# Side-chain swaps in a minibinder against a DUF3052 protein

The target is a DUF3052 domain-containing protein from Pseudomonadota.

Target sequence: MKSLLDKLGFKPGMTGWVRNRPAAFDETLNLPDTIPDGPADLILSFVTGQDEIAAALDGAMPYYARGGRLWFAYPKKSGSVPSDITRDHGWTALADAGLLAVTQIALDDDWSALRFRYRDEIARLTRKGEAGQSQAA

Starting minibinder: SEYLKELMEASAELIRLRKKQADENEDEEYDMEKIYIMRELMKEAEENGGELTEEELRQFLRELRELKEDYLRNQ

Predicted complex (target, then binder):
């Protein structure tokens, strides 16, 4: 019953950016597909091969909002889209960049998505990070 | 401190089991952001020789219970 935008954590008022969206998702992932003017609260990049992932991250990074939602969509092994990416394999570029996969959802029969968080962003969500945030006025 | 080590080990095993289950079931979904935050809090407590607050411990146990329930529901 949840929409794909709800599953991705997209809320009213957020800036969203979808990259390389397959036509099947034009309506259900109806987010801007052009480079945003500034940081986006949610970025979803579709990738089909391991060789695409580092470039996809590099393209998204300048627009990643702190505390935002960084998603990568990849083909399911039972789907119709060939890929050398799996949930556990192909993500070394993100791991090397300090990103940890924290959430997995299904988009449809052909695609899954993983949300990544920087490890130091997770550390800043501890008591120390929240105490420091109270100074932001 | 000894129970914090047990909680770290139990959460690690449950995370492993849940991710393995998701790999075997293509429609399987998970959200581990909160459990990863709580694990970082436990690591900080161990490094500083401290403990979780009672509220933090209750939250951690709640997140573990929810993850375990998700695992059992999807077996």
């Amino acid at each position: 019953m949840k929409s794909l935008l709800d599953k991705l954590g997209f809320k009213p008022g957020m800036t969203g950016w979808v990259r390389n969206r397959p036509a099947a998702f034009d309506e259900t992932l109806n987010l801007p597909d052009t480079i945003p003017d500034g940081p986006a609260d949610l970025i979803l990049s579709f990738v089909t091969g391991q060789d695409e992932i580092a470039a996809a991250l590099d393209g998204a990074m300048p627009y990643y909002a702190r505390g935002g939602r960084l998603w990568f969509a990849y083909p399911k092994k039972s789907g119709s889209v060939p890929s050398d990416i799996t949930r556990d394999h192909g993500w070394t570029a993100l791991a090397d960049a300090g990103l940890l996969a924290v959430t997995q959802i299904a988009l449809d029969d052909d695609w899954s998505a993983l949300r990544f968080r920087y490890r130091d962003e997770i550390a800043r969500l501890t008591r120390k990070g929240e105490a420091g945030q109270s100074q932001a006025a | 401190s000894e129970y914090l080590k047990e909680l770290m080990e139990a959460s690690a095993e449950l995370i492993r089991l849940r991710k393995k289950q998701a790999d075997e079931n293509e429609d399987e979904e998970y959200d581990m952001e909160k459990i990863y935050i709580m694990r970082e809090l436990m690591k900080e407590a161990e490094e500083n020789g401290g403990e979780l607050t009672e509220e933090e411990l209750r939250q951690f146990l709640r997140e573990l219970r929810e993850l375990k329930e998700d695992y059992l529901r999807n077996q």

Every structure and binding outcome here comes from computation, not experiment.

## Design 1: E28L, I37Q and L41F

The predicted effect of E28L, I37Q and L41F on binding is favorable, relative to the starting design. In the binder's second helix, Phe41 keeps leucine's contact with target Thr126 and extends to Arg127. Gln37 only grazes target Ile122 and Leu125, whereas isoleucine rested against Leu125, and binder Glu40 now meets target Ala123. Loop residue 28 keeps its backbone hydrogen bond to target Gln104.

The larger ring may help by covering more surface, but the swaps are not separated here. All three carry forward in the reference, the best design so far, on which each new design is built.

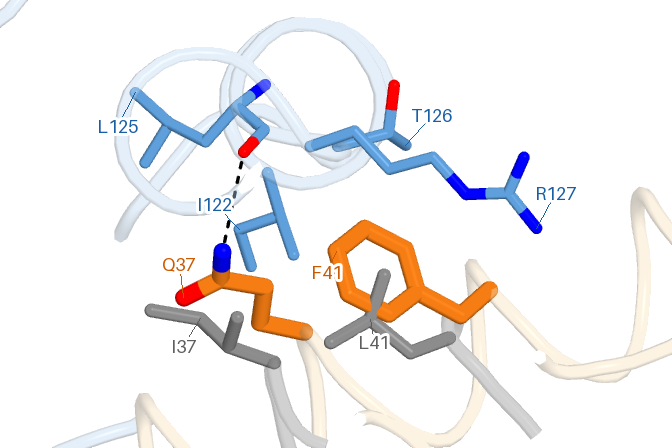
Binder swaps L41F and I37Q, with old side chains gray, new ones orange, and target Ile122, Leu125, Thr126 and Arg127 blue. Only one of the repeated predictions is pictured each time, with dashes for its possible hydrogen bonds; only those that persist from model to model count as bonds in the text.

## Design 2: E26P

The E26P variant is expected to lose affinity for the target. In the binder's loop, Glu26 lies against target Lys76 and Lys77 and hydrogen-bonds to the Lys77 and Ser78 backbone and the Ser78 side chain. Proline keeps the Lys76 contact and makes a backbone hydrogen bond to target Ser112, but has no carboxylate for the old bonds, which probably explains the loss. Binder Tyr30 also leaves target Val102. The reference stands.

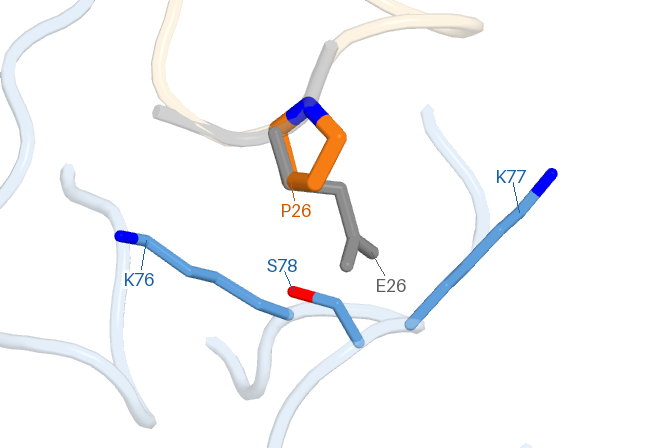
Binder swap E26P beside target Lys76, Lys77 and Ser78.

## Design 3: I35E

By the model's reckoning, the I35E variant is a far stronger binder than the reference. Neither side chain at this second-helix position makes lasting contact with the target, but the binder settles differently. Its Lys19 gains a salt bridge to target Asp88, and its Met32 reaches target Arg87.

There are apparent costs too: binder Asp27 approaches the like-charged target Asp109, binder Glu29 loses its salt bridge to target Lys7, and binder Lys19 and Leu28 lose backbone hydrogen bonds to target Arg87 and Gln104. The benefit seems indirect, and the contacts do not show why the binder moves. I35E joins the reference.

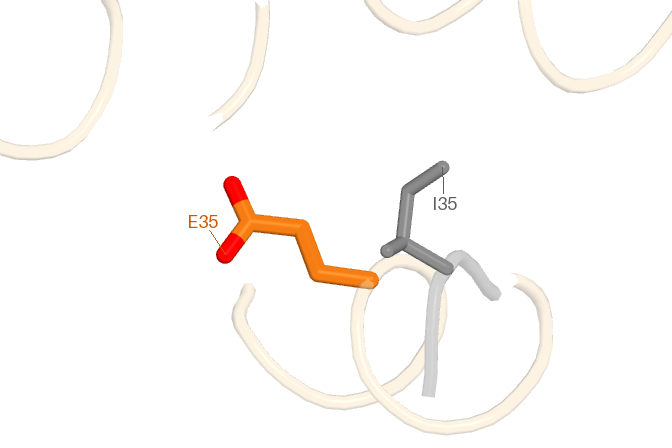
Binder swap I35E, with no target residue near enough to draw.

## Design 4: E26Q, M32P and F60R

E26Q with M32P and F60R: a much worse binder in the prediction. No reliable placement on the target emerges. In the reference, Met32 in the second helix touches target Arg87, Ala101, Val102 and Thr103 and pairs its backbone with Val102. Proline lacks an amide hydrogen and could disrupt that arrangement. However, binder Glu26 also loses its charge, and arginine replacing the noncontacting Phe60 could disturb the binder's fold. None is kept.

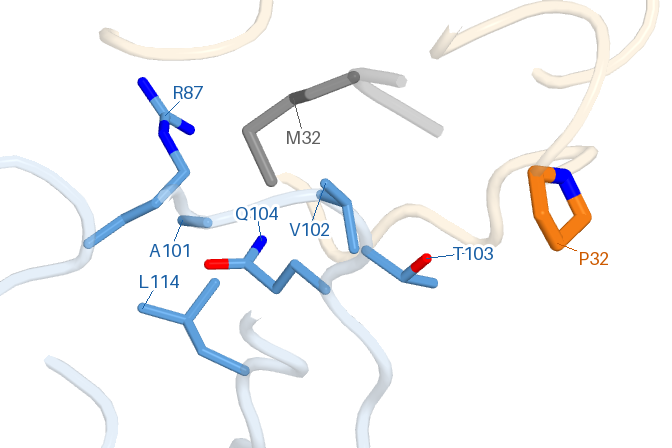
Binder swap M32P, overlaid on the earlier pose, with target Arg87, Ala101 to Gln104, and Leu114.

## Design 5: M32Q, Y36W and Q59E

For M32Q, Y36W and Q59E, the computed effect on binding is unfavorable. Binder Gln32 holds on to target Val102 but gives up methionine's contacts with Arg87, Ala101 and Thr103, and binder Glu33 loses its backbone bond to Val102. Binder Trp36 and Glu59 add hydrogen bonds to the target backbone at Ala101 and Thr126, respectively, and binder Glu40 pairs with target Arg119. These polar gains may not repay the lost packing. The reference is unchanged.

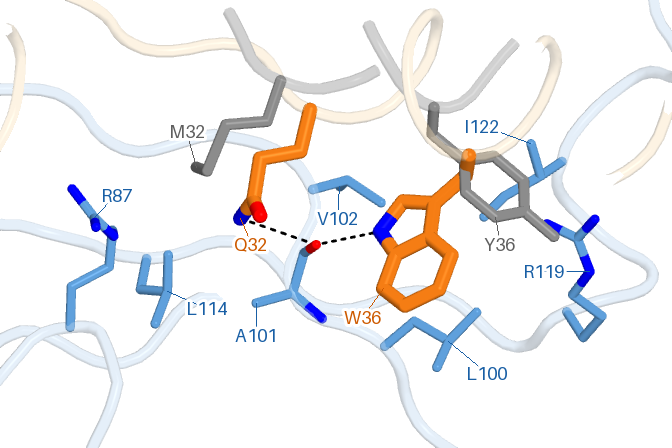
Binder swaps M32Q and Y36W among target residues including Arg87, Leu100, Ala101, Val102 and Ile122.

## Design 6: E26T

The E26T variant is predicted to lose much of its affinity, and its bound position becomes uncertain. Threonine is short, branched and neutral, so it probably cannot reproduce glutamate's hydrogen bonds to target Lys77 and Ser78 or complement the nearby positive charge. Because this swap comes alone, it points directly to binder Glu26, which stays.

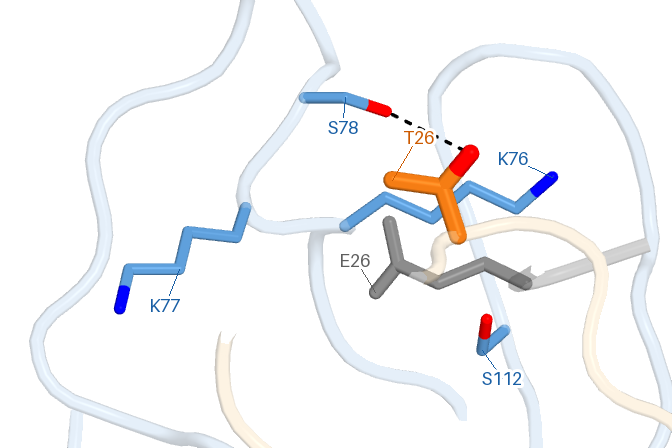
Binder swap E26T with target Lys76, Lys77, Ser78 and Ser112.

## Design 7: L28A, Y30K and Y36H

The model rates the L28A, Y30K and Y36H variant a far weaker binder than the reference. It finds no dependable complex, so only the old contacts offer clues. Binder Tyr30 lies against target Arg87, where lysine might be repelled. Binder Tyr36 covers target Leu100 and Ile122, which a smaller, more polar histidine may do poorly. Binder Leu28 merely brushes target Gln104. All three swaps are dropped.

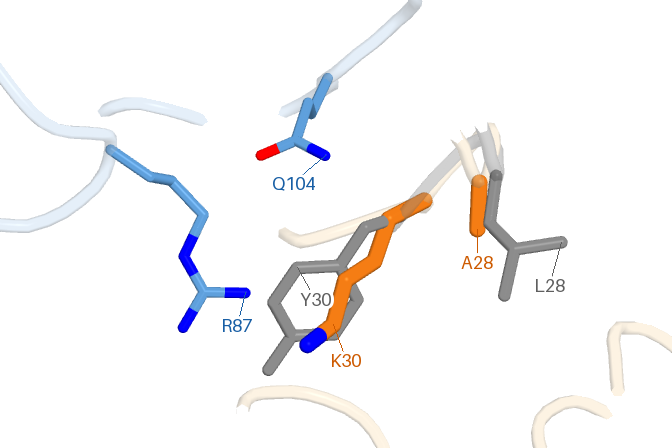
Binder swaps Y30K and L28A near target Arg87 and Gln104.

## Design 8: D27Y, E44L and F60M

D27Y with E44L and F60M: weaker predicted binding. Two salt bridges disappear, from binder Asp27 to target Lys76 and from binder Glu44 to target Arg124. Tyr27 instead contacts and hydrogen-bonds to target Asp109, Leu44 hardly reaches target Arg127, and Met60 stays off the interface. Both original acids also sit near target acids, yet their salt bridges may outweigh that repulsion. The reference holds.

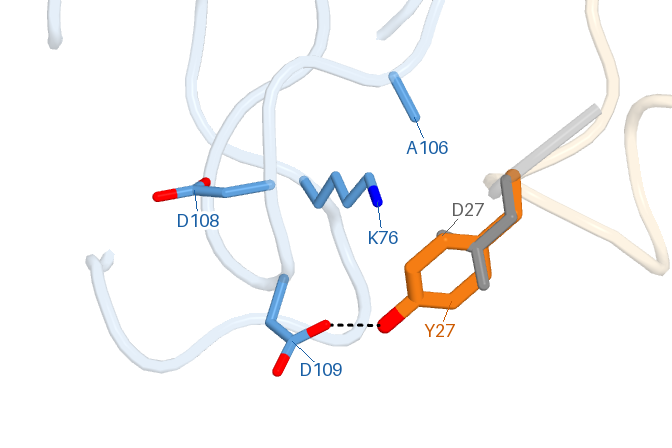
Binder swap D27Y with target Lys76, Ala106, Asp108 and Asp109.

## Design 9: D23F, E56M and Q59K

The modelled effect of D23F, E56M and Q59K on binding is strongly unfavorable. In the binder's first helix, Phe23 touches target Arg87 but cannot replace aspartate's salt bridge to it, and Lys19 loses its bridge to target Asp88. In the third helix, Lys59 loosens the contact with target Leu125, while position 56 remains without a partner. Losing both charge pairs is a plausible cause, despite a new one between binder Glu40 and target Arg119. Nothing carries forward.

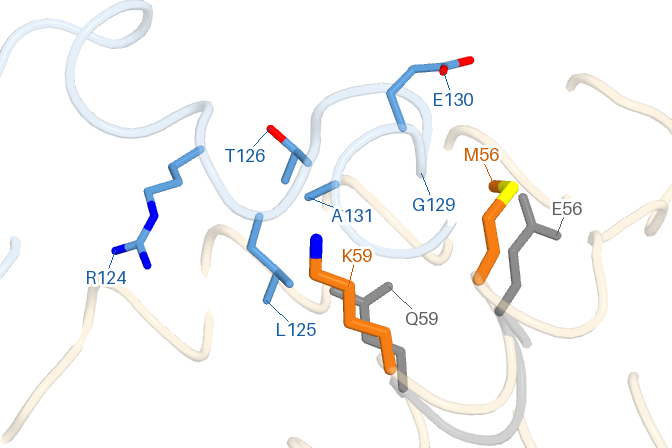
Binder swaps Q59K and E56M near target Arg124 to Thr126 and Gly129 to Ala131.

## Design 10: E29P

The E29P variant is expected to keep roughly the affinity of the reference. Binder Glu29 rests on target Ile105, whereas proline just skims target Gln104. That packing appears dispensable, and the loop accepts proline here more readily than at position 26. Without a gain, Glu29 remains.

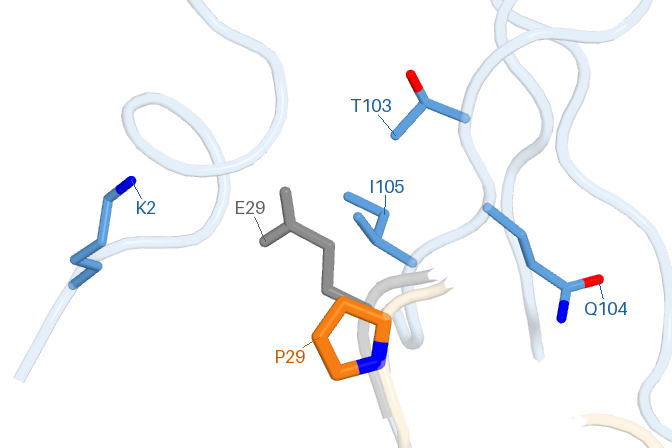
Binder swap E29P with target Lys2, Thr103, Gln104 and Ile105.

## Design 11: Y36D, Q37F and E55H

As modelled, the Y36D, Q37F and E55H variant binds far more weakly than the reference. Asp36 abandons tyrosine's contacts with target Leu100 and Ile122, a hydrophobic patch likely ill suited to a short acid. Phe37 lies against target Ala123 and Arg124 but lacks the hydrogen bond that Gln37 makes to the Ala123 backbone in the reference. His55 loses a faint contact with target Gly129. The binder shifts, parting its Glu44 from target Arg124 and its Glu63 from target Leu125. The swaps are discarded.

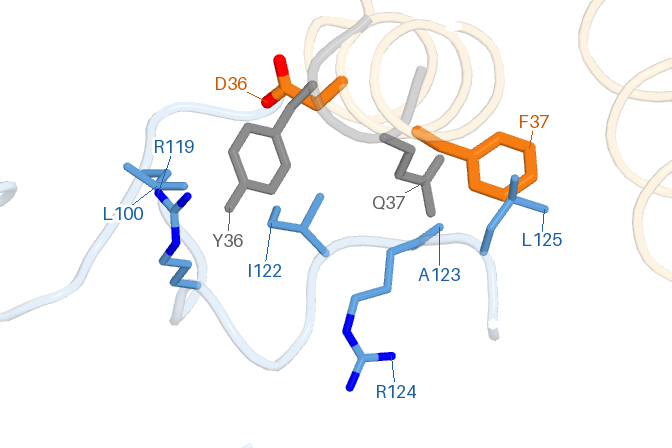
Binder swaps Q37F and Y36D with target Leu100, Arg119 and Ile122 to Leu125.

## Design 12: Y30F, M32S and E55I

Y30F with M32S and E55I: a large drop in predicted binding. Binder positions 30 and 32 keep their backbone bonds to target Gln104 and Val102, and Ile55 has no stable partner. Ser32 adds a hydrogen bond to the Val102 backbone but loses methionine's broad packing. The binder moves, picking up backbone bonds elsewhere while its Lys19 separates from target Asp88. Lost bulk at position 32 is a reasonable suspect, though untested alone. The reference stays.

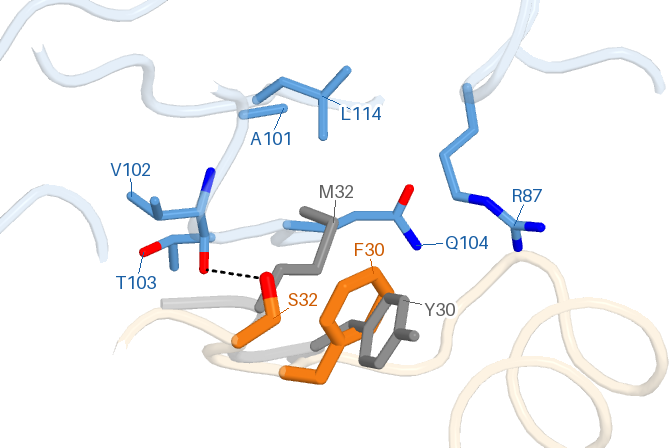
Binder swaps M32S and Y30F with target Arg87, Ala101 to Gln104, and Leu114.

## Design 13: F41L

The predicted effect of F41L on binding is essentially nil. Restoring the binder's original leucine keeps the contact with target Thr126 and drops the one with Leu125. The ring thus seems unnecessary in this background, a reason not to credit it for the gain in design 1. The reference retains Phe41.

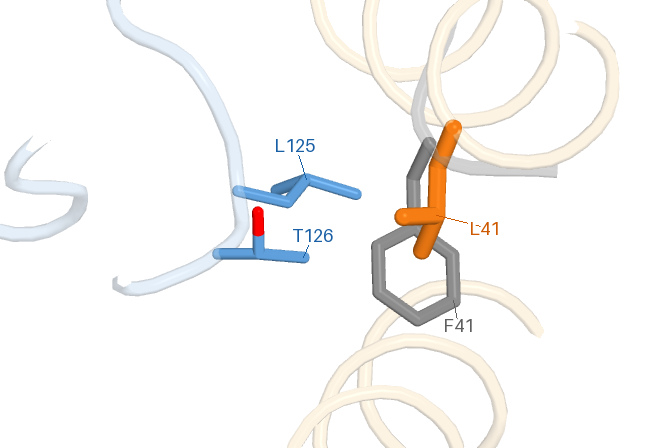
Binder swap F41L beside target Leu125 and Thr126.

## Design 14: T53N

The T53N variant is computed to hold about the same affinity. Thr53, in the loop before the binder's third helix, touches target Gln133, while asparagine makes no lasting contact. This suggests the contact contributes little. The swap is not adopted.

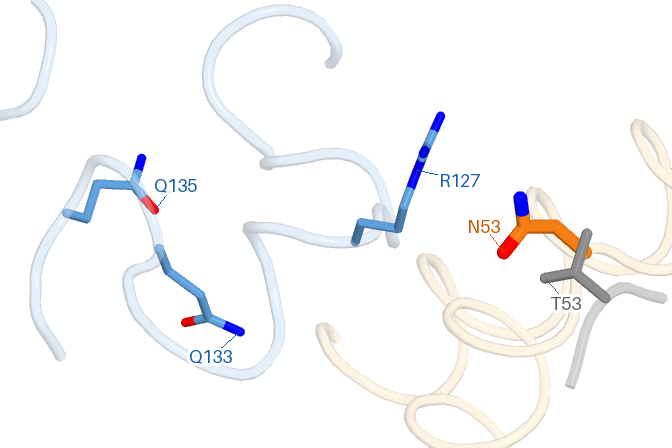
Binder swap T53N near target Arg127, Gln133 and Gln135.

## Design 15: E26Q, D31E and F41W

In the model's estimate, the E26Q, D31E and F41W variant is a much weaker binder than the reference. It has no trustworthy bound arrangement. Glutamine preserves the length of binder Glu26 but removes its charge beside target Lys76 and Lys77, which fits the other losses at this position. Still, lengthening binder Asp31 near target Val102, or enlarging binder Phe41 against target Leu125 and Thr126, could contribute. None is retained.

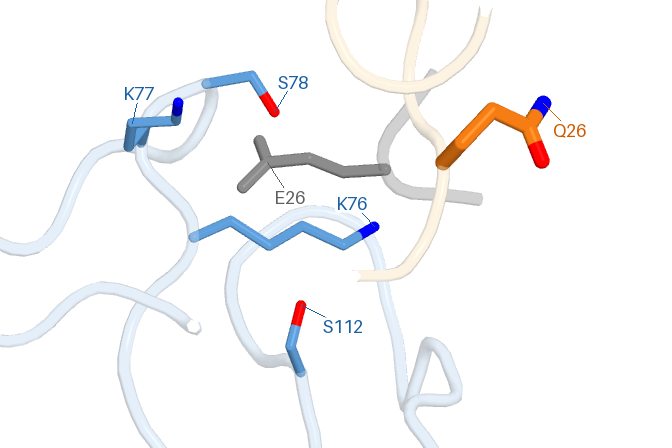
Binder swap E26Q, overlaid on the earlier pose, with target Lys76, Lys77, Ser78 and Ser112.

## Design 16: M32I, T53H and E63M

M32I with T53H and E63M: no real change in predicted binding. Binder Ile32 keeps the backbone bond to target Val102 and packs against Ala101 and Val102, though not Arg87 or Thr103. Met63 touches target Leu125 as glutamate did, binder Glu56 joins it there, and His53 leaves target Gln133. A hydrophobic residue may be sufficient at position 32, unless the other swaps mask a cost. The reference is kept.

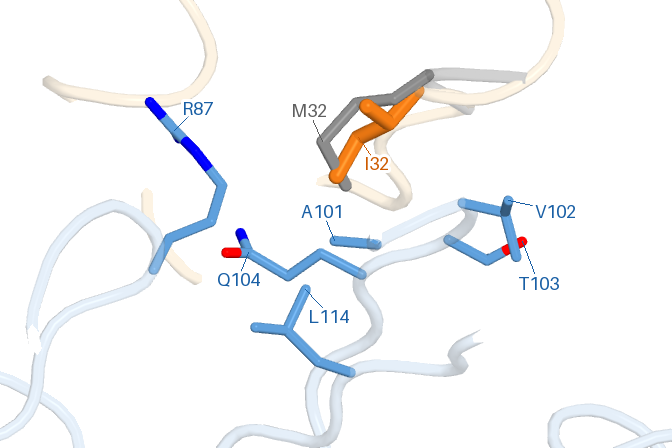
Binder swap M32I with target Arg87, Ala101 to Gln104, and Leu114.

## Design 17: K19E

The K19E variant is predicted to lose affinity sharply, and the model cannot place it with confidence. Binder Lys19 forms a salt bridge with target Asp88 while sitting near the like-charged Arg87. Glutamate might seem a good partner for that arginine, but it likely turns attraction to Asp88 into repulsion, with binder Asp23 already close by. Lys19 stays.

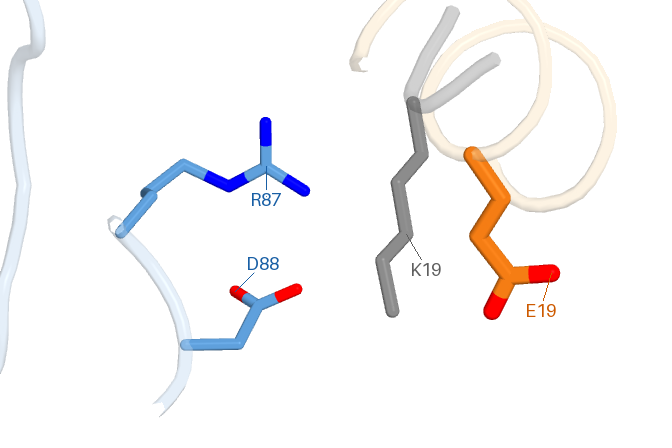
Binder swap K19E, overlaid on the earlier pose, with target Arg87 and Asp88.

## Design 18: T53S

By the model's account, the T53S variant is about as good a binder as the reference. Serine keeps threonine's hydroxyl but lacks its methyl group, and the contact with target Gln133 again vanishes at no evident cost. Thr53 remains.

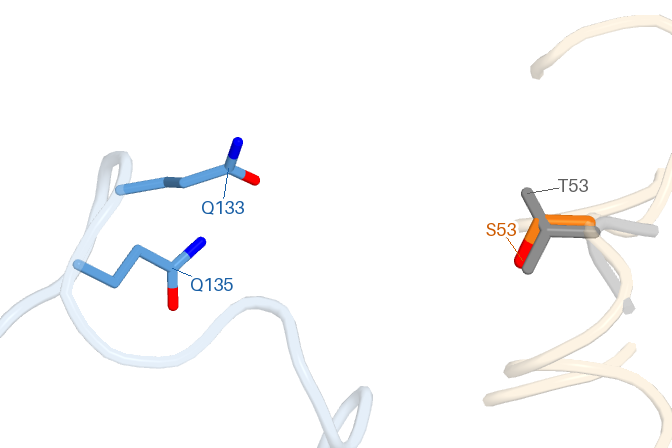
Binder swap T53S near target Gln133 and Gln135.

## The resulting design

Design 3 is the best overall, carrying E28L, I35E, I37Q and L41F, and its predicted binding is far better than that of the starting design.

Final sequence: SEYLKELMEASAELIRLRKKQADENEDLEYDMEKEYQMREFMKEAEENGGELTEEELRQFLRELRELKEDYLRNQ

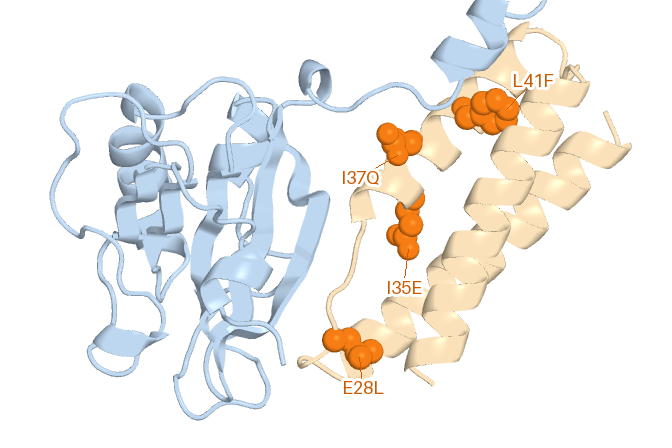
The final complex, with the target pale blue, the binder pale orange, and side chains that differ from the start as orange spheres.

## What this target wants from a binder

The predictions favor a binder that pairs its backbone with the target strand at Val102 and Gln104, through binder positions 30, 32 and 33. Around that pairing they favor a hydrophobic side chain at 32, methionine or perhaps isoleucine, tyrosine at 30 against target Arg87, and tyrosine at 36 over target Leu100 and Ile122. These preferences are inferred from grouped swaps.

Single swaps give firmer support to binder Glu26, facing the target's Lys76 to Ser78 loop, and binder Lys19, facing target Asp88. The favored design also uses its Asp23, Asp27, Glu33 and Glu44 to bridge to target Arg87, Lys76, Arg117 and Arg124, respectively. Glutamate is strongly preferred to isoleucine at binder position 35 despite making no steady contact, while positions 29, 41 and 53 tolerate the single swaps tried.

The predictions argue against replacing binder Glu26 or reversing the charge at 19. More tentatively, they discourage proline or polar residues at 32, smaller polar residues at 36, and trading salt-bridging acids for hydrophobic bulk.